# A nanobody against a DUF952 domain-containing protein

The nanobody covers a short helix and nearby residues toward the N-terminus of its target, a DUF952 domain-containing protein. This surface mixes small nonpolar side chains with acidic ones. All structures and binding effects here are predicted by computer rather than measured in a laboratory.

Target sequence: MALIFHLTYKDAWEAAKPTGEYAAPSLVEEGFIHCSKDIPQLLKVSARLYPGDANLLVLDVDLDKLNSPIKEEPSRSGEIYPHIYGMLNADAVVRERVLKVDADGQHFLEV

Starting nanobody: EVQLVESGGGLVQAGGSLRLSCVASGITLGGNLMAWYRQPPGNERDWVATINDVGTYYADSVKGRFTVSRDNAKNTLYLQMNSLEPEDTATYYCWDPFHEIWGQGTLVTVSS

Predicted starting complex, target first:
């Protein structure tokens, strides 16, 4: 099972999940949904863009179930990130995990 | 400035009905996903209903009693609440996940 990971707000996912599909704001604004290739990459994004935010979920996206195409594209730093070019079908999400915040404000996932 | 303003809350007896409104300004609702949430006193916010360009979706606790709709000419989202129960007592919020904006809320109190 090949996975990529999407960082989203809890409430945004909760509202979208019953519809069967999800669109991050970036899909309209940039043409794709931002994902991470692994958890270390996701945690760099969370620390950079959402420092200390306790309202986040990590969605495990199964590439075998995803209906929309993926492109692997460089960020401004040159690091390669997977991007979903279209809606994220909800049944491609195989796990939802709360992104926790420790006493120092750092994001982590419980095992 | 983007704003969502809820109204239509109040005190109603069990079995009664209310219609909530959420007026958007600074954005056009169109076919974008919009949602209603509620926060019962002393509890976390719970999802109630979602509307998008395909359909309407409801939490199990409100199916058959609540109807979400919108009027794009008035840039307004509605929640029709029928057969109200005391457990429906909450502050109701509309939510624009695309702009990540909540309204300020409107209180609904259902008396037995």
């Amino acid at each position: 099972m090949a996975l990529i990971f999407h960082l989203t707000y809890k409430d945004a996912w909760e509202a979208a999940k019953p519809t069967g599909e999800y669109a991050a704001p970036s899909l309209v604004e940039e043409g794709f949904i931002h994902c991470s290739k692994d958890i270390p990459q996701l945690l760099k994004v969370s620390a950079r863009l959402y420092p200390g935010d306790a309202n986040l979920l990590v969605l495990d996206v199964d590439l075998d179930k995803l209906n929309s195409p993926i492109k692997e594209e460089p960020s401004r730093s040159g690091e390669i990130y997977p991007h979903i070019y279209g809606m994220l079908n909800a049944d491609a999400v195989v796990r939802e995990r709360v992104l926790k915040v420790d006493a120092d404000g750092q994001h982590f996932l419980e095992v | 400035e983007v704003q969502l303003v809820e109204s239509g809350g109040g005190l109603v007896q069990a079995g009664g009905s209310l219609r909530l409104s959420c007026v958007a300004s600074g954005i056009t609702l169109g076919g974008n996903l919009m949602a209603w949430y509620r926060q019962p006193p002393g509890n976390e916010r719970d999802w109630v209903a979602t509307i998008n360009d395909v359909g309407t979706y409801y939490a199990d606790s409100v199916k058959g009693r609540f109807t979400v709709s919108r009027d794009n000419a008035k840039n307004t989202l509605y929640l029709q609440m029928n057969s109200l129960e005391p457990e429906d007592t909450a502050t109701y919020y509309c939510w624009d996940p695309f702009h990540e904006i909540w309204g300020q809320g409107t209180l609904v109190t259902v008396s037995s």

Numbering is sequential along each chain, without an antibody scheme. Initially, the binder's framework residues Tyr37, Trp47 and Trp102 join its CDR loops around target Asp11, Glu14, Ala15, Ala16, Pro18 and Thr19, while CDR3 also reaches target Val28. Every mutation is made in the binder and judged against the template, the best design so far.

## 1. Y57H

Tyr57 in CDR2 rests against target Pro18 and Thr19. What does histidine do here?

Prediction: Y57H is computed to be unfavorable. The mutant has no reliable docked position, perhaps because the smaller ring covers the proline less well in this template.

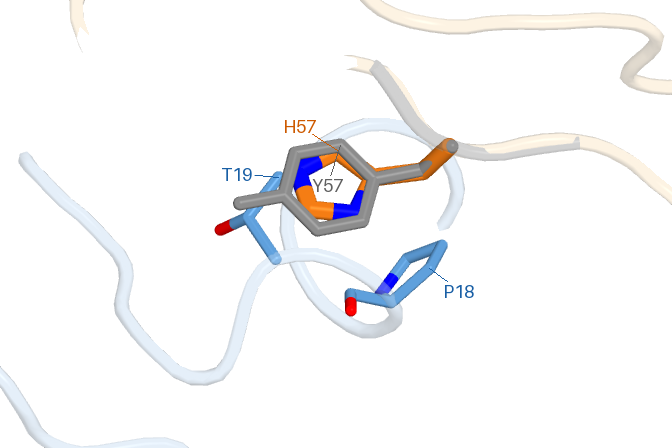
Y57H overlaid on the earlier pose, with the old side chain gray, the new one orange, and target Pro18 and Thr19 blue. Dashes in these pictures mark polar contacts in a single prediction; the text goes by what most predictions agree on, which may be fewer bonds.

## 2. L33F, W95Q and P97M

Leu33 in CDR1 contacts target Ala16. In CDR3, Trp95 contacts target Asp11 and Ala15, and Pro97 grazes target Pro25. How does replacing all three fare?

Prediction: The combination is computed to be unfavorable. Its placement is uncertain, and no single mutation can be blamed.

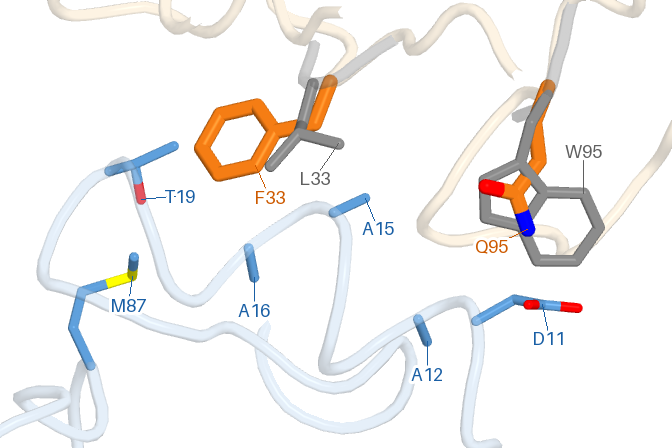
L33F and W95Q overlaid on the earlier pose, near target Asp11, Ala12, Ala15 and Ala16.

## 3. E100Y

Glu100 in CDR3 only brushes target Tyr9 and Pro25. What follows from E100Y?

Prediction: This mutation is computed to be favorable and enters the template. Tyr100 lies against target Tyr9, probably supplying aromatic contact while removing a negative charge near target Asp11.

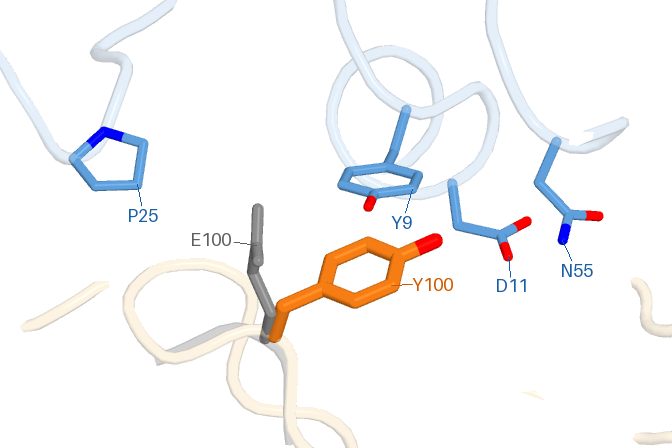
E100Y beside target Tyr9, Asp11, Pro25 and Asn55.

## 4. Y100N

Binder Tyr100 now leans on target Tyr9. How does asparagine compare?

Prediction: Y100N is computed to be strongly unfavorable, and the pose becomes unreliable. Asparagine is also uncharged, so tyrosine's advantage likely involves its ring and not just the removal of charge.

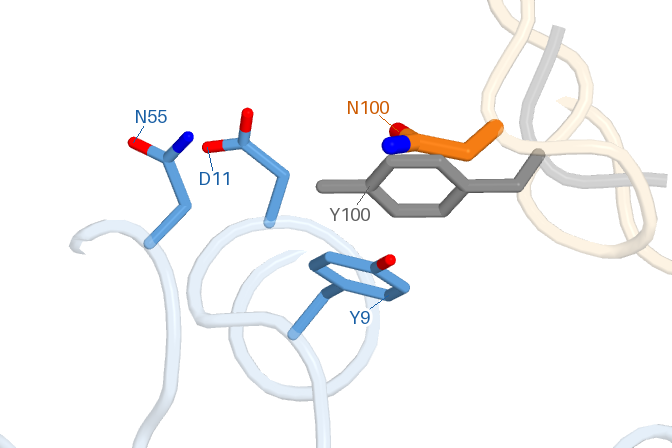
Y100N beside target Tyr9, Asp11 and Asn55.

## 5. Y57Q, W95I and Y100W

Binder Tyr57 covers target Pro18 and Thr19, Trp95 meets target Asp11, Ala12 and Ala15, and Tyr100 meets target Tyr9. What happens when all three change?

Prediction: Together, the mutations are computed to be highly unfavorable. No dependable pose emerges, and their individual effects cannot be separated.

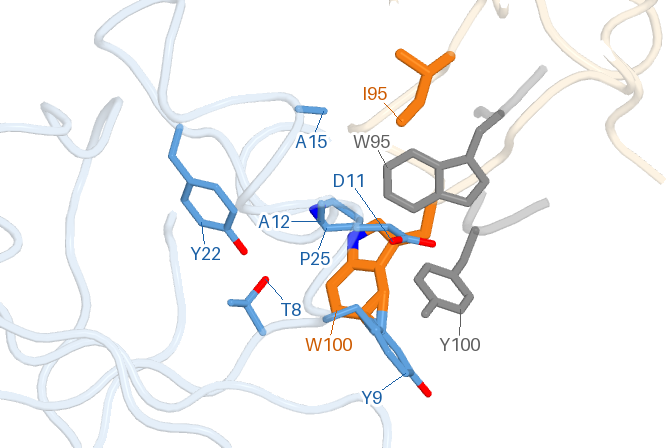
Y100W and W95I near target Tyr9, Asp11, Ala12 and Ala15.

## 6. F98D

Phe98 in CDR3 sits against target Pro25 and Val28. What is the effect of aspartate?

Prediction: The swap is computed to be strongly unfavorable, leaving the docking uncertain. A carboxylate probably suits this nonpolar patch poorly, especially with target Glu29 nearby.

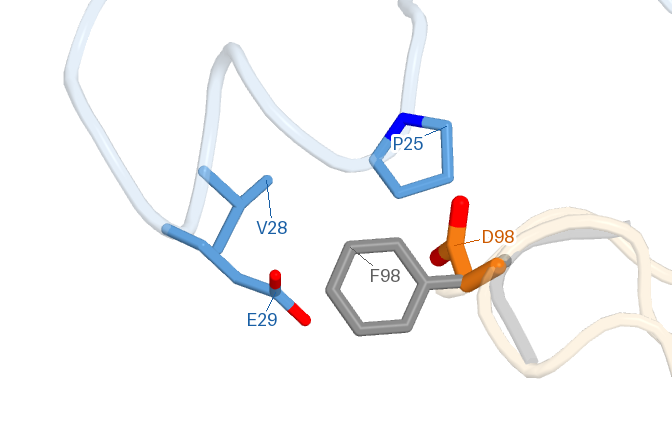
F98D overlaid on the earlier pose, near target Pro25, Val28 and Glu29.

## 7. V54K

Val54 in CDR2 makes no consistent contact with the target. How does lysine fare?

Prediction: V54K is computed to be favorable and is carried forward. Lys54 reaches target Glu21 and forms a salt bridge, the likely source of the gain. Elsewhere, binder Leu33 picks up target Ala15, while Tyr37 loses its packing against target Asp11.

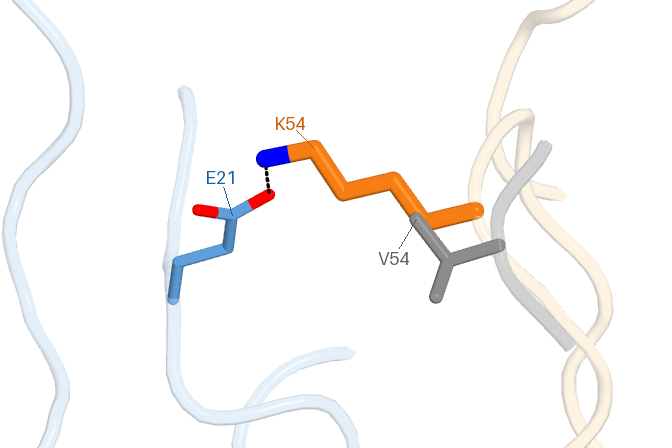
V54K beside target Glu21.

## 8. H99Y

His99 in CDR3 has no lasting target contact. What does tyrosine change?

Prediction: The mutation is computed to be neutral, so the template stands. Tyr99 also finds no steady partner, which may explain the result, although binder Tyr100 gains contact with target Pro25.

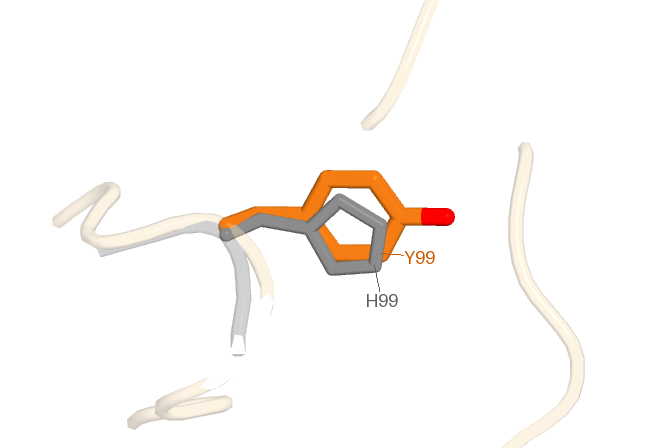
H99Y, with no target residue close enough to draw.

## 9. G30S, F98L and H99Y

Gly30 in CDR1 and His99 in CDR3 lack steady target contacts, while Phe98 touches target Pro25 and Val28. How do these mutations perform together?

Prediction: The set is computed to be favorable, and all three join the template. Leu98 keeps phenylalanine's partners, while Ser30 and Tyr99 have none. Binder Tyr37 regains its packing against target Asp11 and hydrogen-bonds to the target's Ala15 backbone. Lys54 loses its packing against target Glu21 but keeps the salt bridge. H99Y alone was neutral, and the gain cannot be assigned to any one mutation.

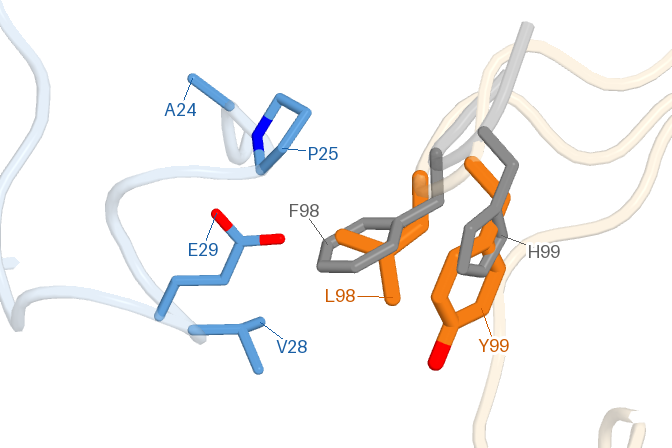
F98L and H99Y, with target Ala24, Pro25, Val28 and Glu29.

## 10. K54V

Binder Lys54 pairs with target Glu21. What does a return to valine do?

Prediction: The reversal is computed to be unfavorable. Val54 has no steady contact, supporting the inference that the salt bridge matters. Binder Leu98 gains target Ala23, and Tyr37 loses its bond to the target's Ala15 backbone.

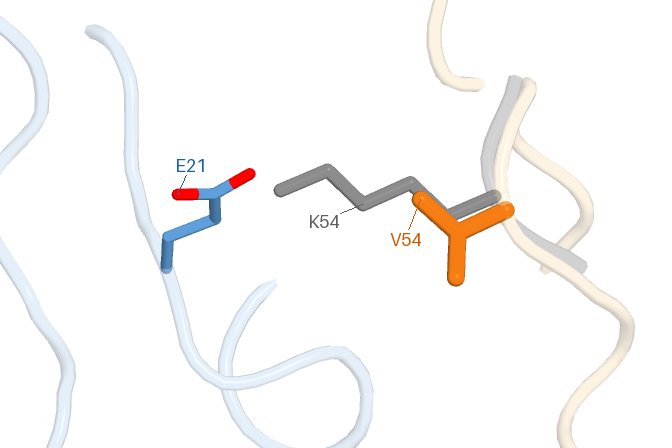
K54V beside target Glu21.

## 11. Y57Q

Binder Tyr57 still covers target Pro18 and Thr19. How does glutamine fare on its own?

Prediction: Y57Q is computed to be highly unfavorable. Gln57 touches the same residues, so the partners alone do not explain the loss. A flexible amide may fit against proline less well than a flat ring.

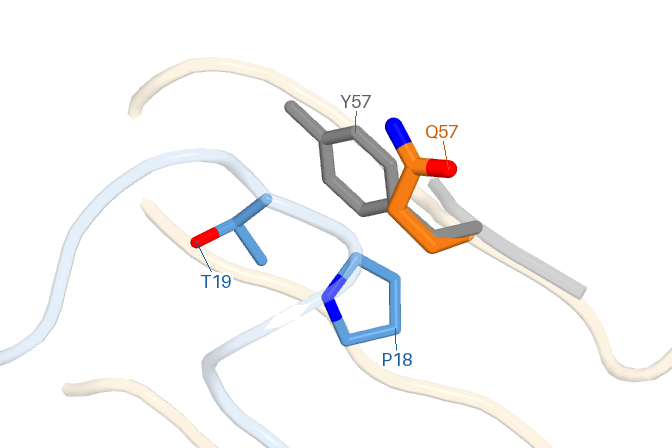
Y57Q beside target Pro18 and Thr19.

## 12. K54Y

Binder Lys54 holds its salt bridge to target Glu21. What happens with tyrosine?

Prediction: This mutant is computed to be unfavorable. Tyr54 only skims target Glu21, and binder Tyr37 again loses its bond to target Ala15. Length without positive charge appears insufficient here.

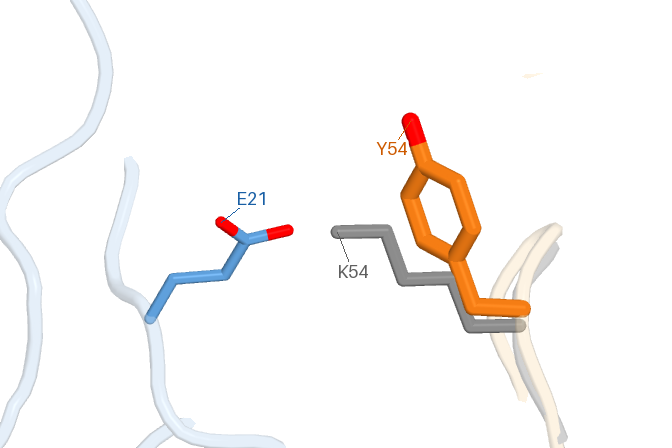
K54Y beside target Glu21.

## 13. T50V

Thr50 in CDR2 hydrogen-bonds to the backbone of target Ala15. How does the similarly shaped valine compare?

Prediction: T50V is computed to be strongly unfavorable. Val50 touches target Ala15 but cannot hydrogen-bond through its side chain, which points to the hydroxyl as the key feature. Binder Tyr37 also loses its bond to that backbone, while Leu98 gains target Ala23.

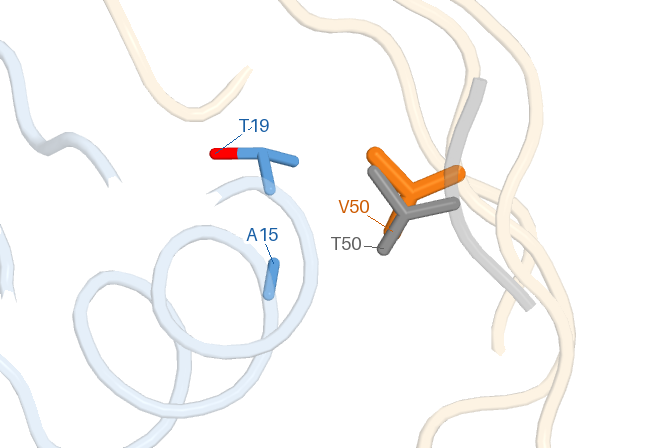
T50V beside target Ala15 and Thr19.

## 14. W95L

Binder Trp95 lies against target Asp11, Ala12 and Ala15. What follows from leucine?

Prediction: W95L is computed to be strongly favorable and becomes part of the template. Leu95 retains only target Asp11, but binder Pro97 now meets target Ala15 and Leu98 reaches target Ala23. Binder Tyr37 trades its hydrogen bond to target Ala15 for one to Glu14. Leucine may let its neighbors settle closer to the helix. Glutamine and isoleucine appear here only in unfavorable combinations, so this does not show that any smaller residue would do.

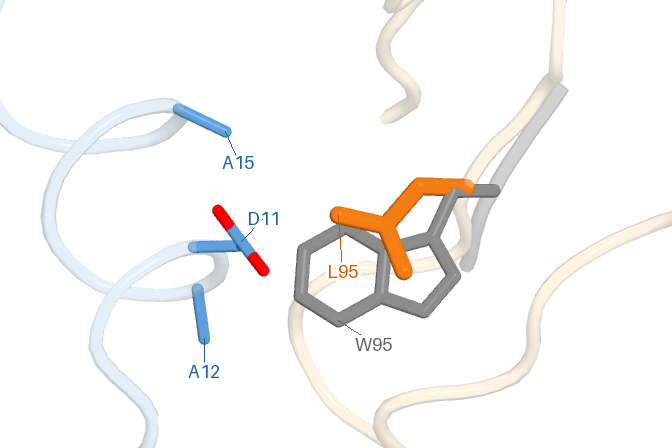
W95L beside target Asp11, Ala12 and Ala15.

## 15. Y57H

Binder Tyr57 continues to contact target Pro18 and Thr19. What does histidine do in the current template?

Prediction: This time Y57H is computed to be neutral, and tyrosine stays. His57 keeps both contacts and adds a hydrogen bond to the target's Pro18 backbone. The contrast with the first mutant suggests that tolerance for a smaller ring depends on the rest of the interface.

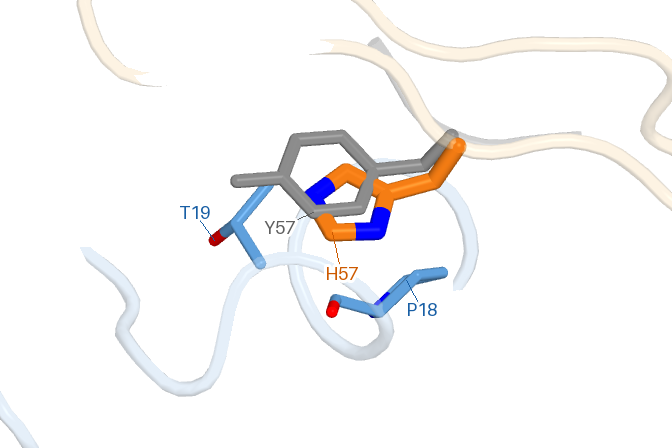
Y57H beside target Pro18 and Thr19.

## 16. N52K

Asn52 in CDR2 makes only glancing contact with target Thr19. What is the effect of lysine?

Prediction: N52K is computed to make essentially no difference and is not kept. Lys52 lies against target Thr19 and forms a salt bridge with Glu21, but binder Lys54 loses its own. One lysine apparently just replaces the other.

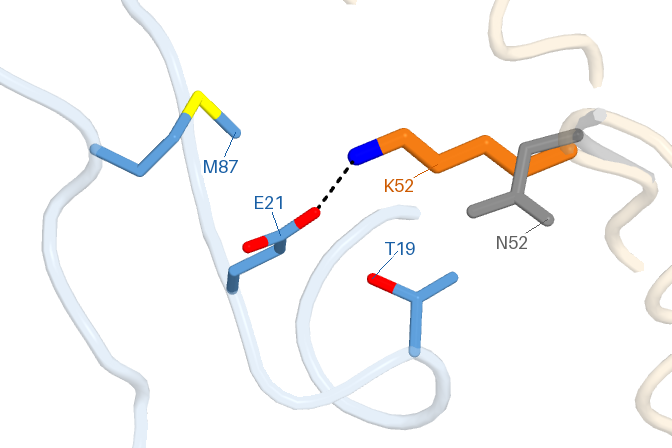
N52K beside target Thr19, Glu21 and Met87.

## The best design

Mutant 14 is the best overall, combining G30S, V54K, W95L, F98L, H99Y and E100Y. It is computed to be far more favorable than the start, with a confidently predicted interface.

Final nanobody: EVQLVESGGGLVQAGGSLRLSCVASGITLSGNLMAWYRQPPGNERDWVATINDKGTYYADSVKGRFTVSRDNAKNTLYLQMNSLEPEDTATYYCLDPLYYIWGQGTLVTVSS

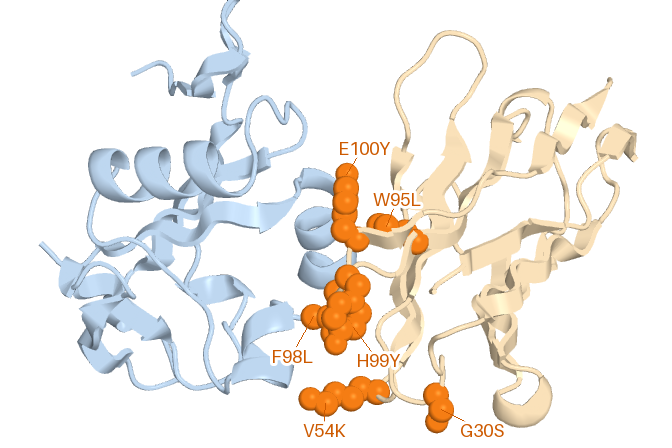
The final complex, with the target pale blue, the binder pale orange, and side chains that differ from the start as orange spheres.

## What this target wants from a binder

Around the helix, the predictions favor a hydroxyl at binder position 50, bonded to the target's Ala15 backbone, and leucine over tryptophan at 95. Binder Tyr37 hydrogen-bonds to target Glu14 and the Asp11 backbone. Binder Leu33, Trp47, Pro97 and Trp102 complete the modelled packing, though none is tested alone.

Beyond the helix, they favor a ring at binder position 57 over target Pro18 and Thr19, with tyrosine the most dependable, and one lysine, at 54, paired with target Glu21. In CDR3, they favor a nonpolar residue at 98 against target Pro25 and its neighbors, and tyrosine at 100, which finally both contacts target Tyr9 and hydrogen-bonds to Asp11.

The predictions argue against valine at binder position 50, valine or tyrosine at 54, glutamine at 57, aspartate at 98, and glutamate or asparagine at 100. A second lysine aimed at target Glu21 brings no predicted gain.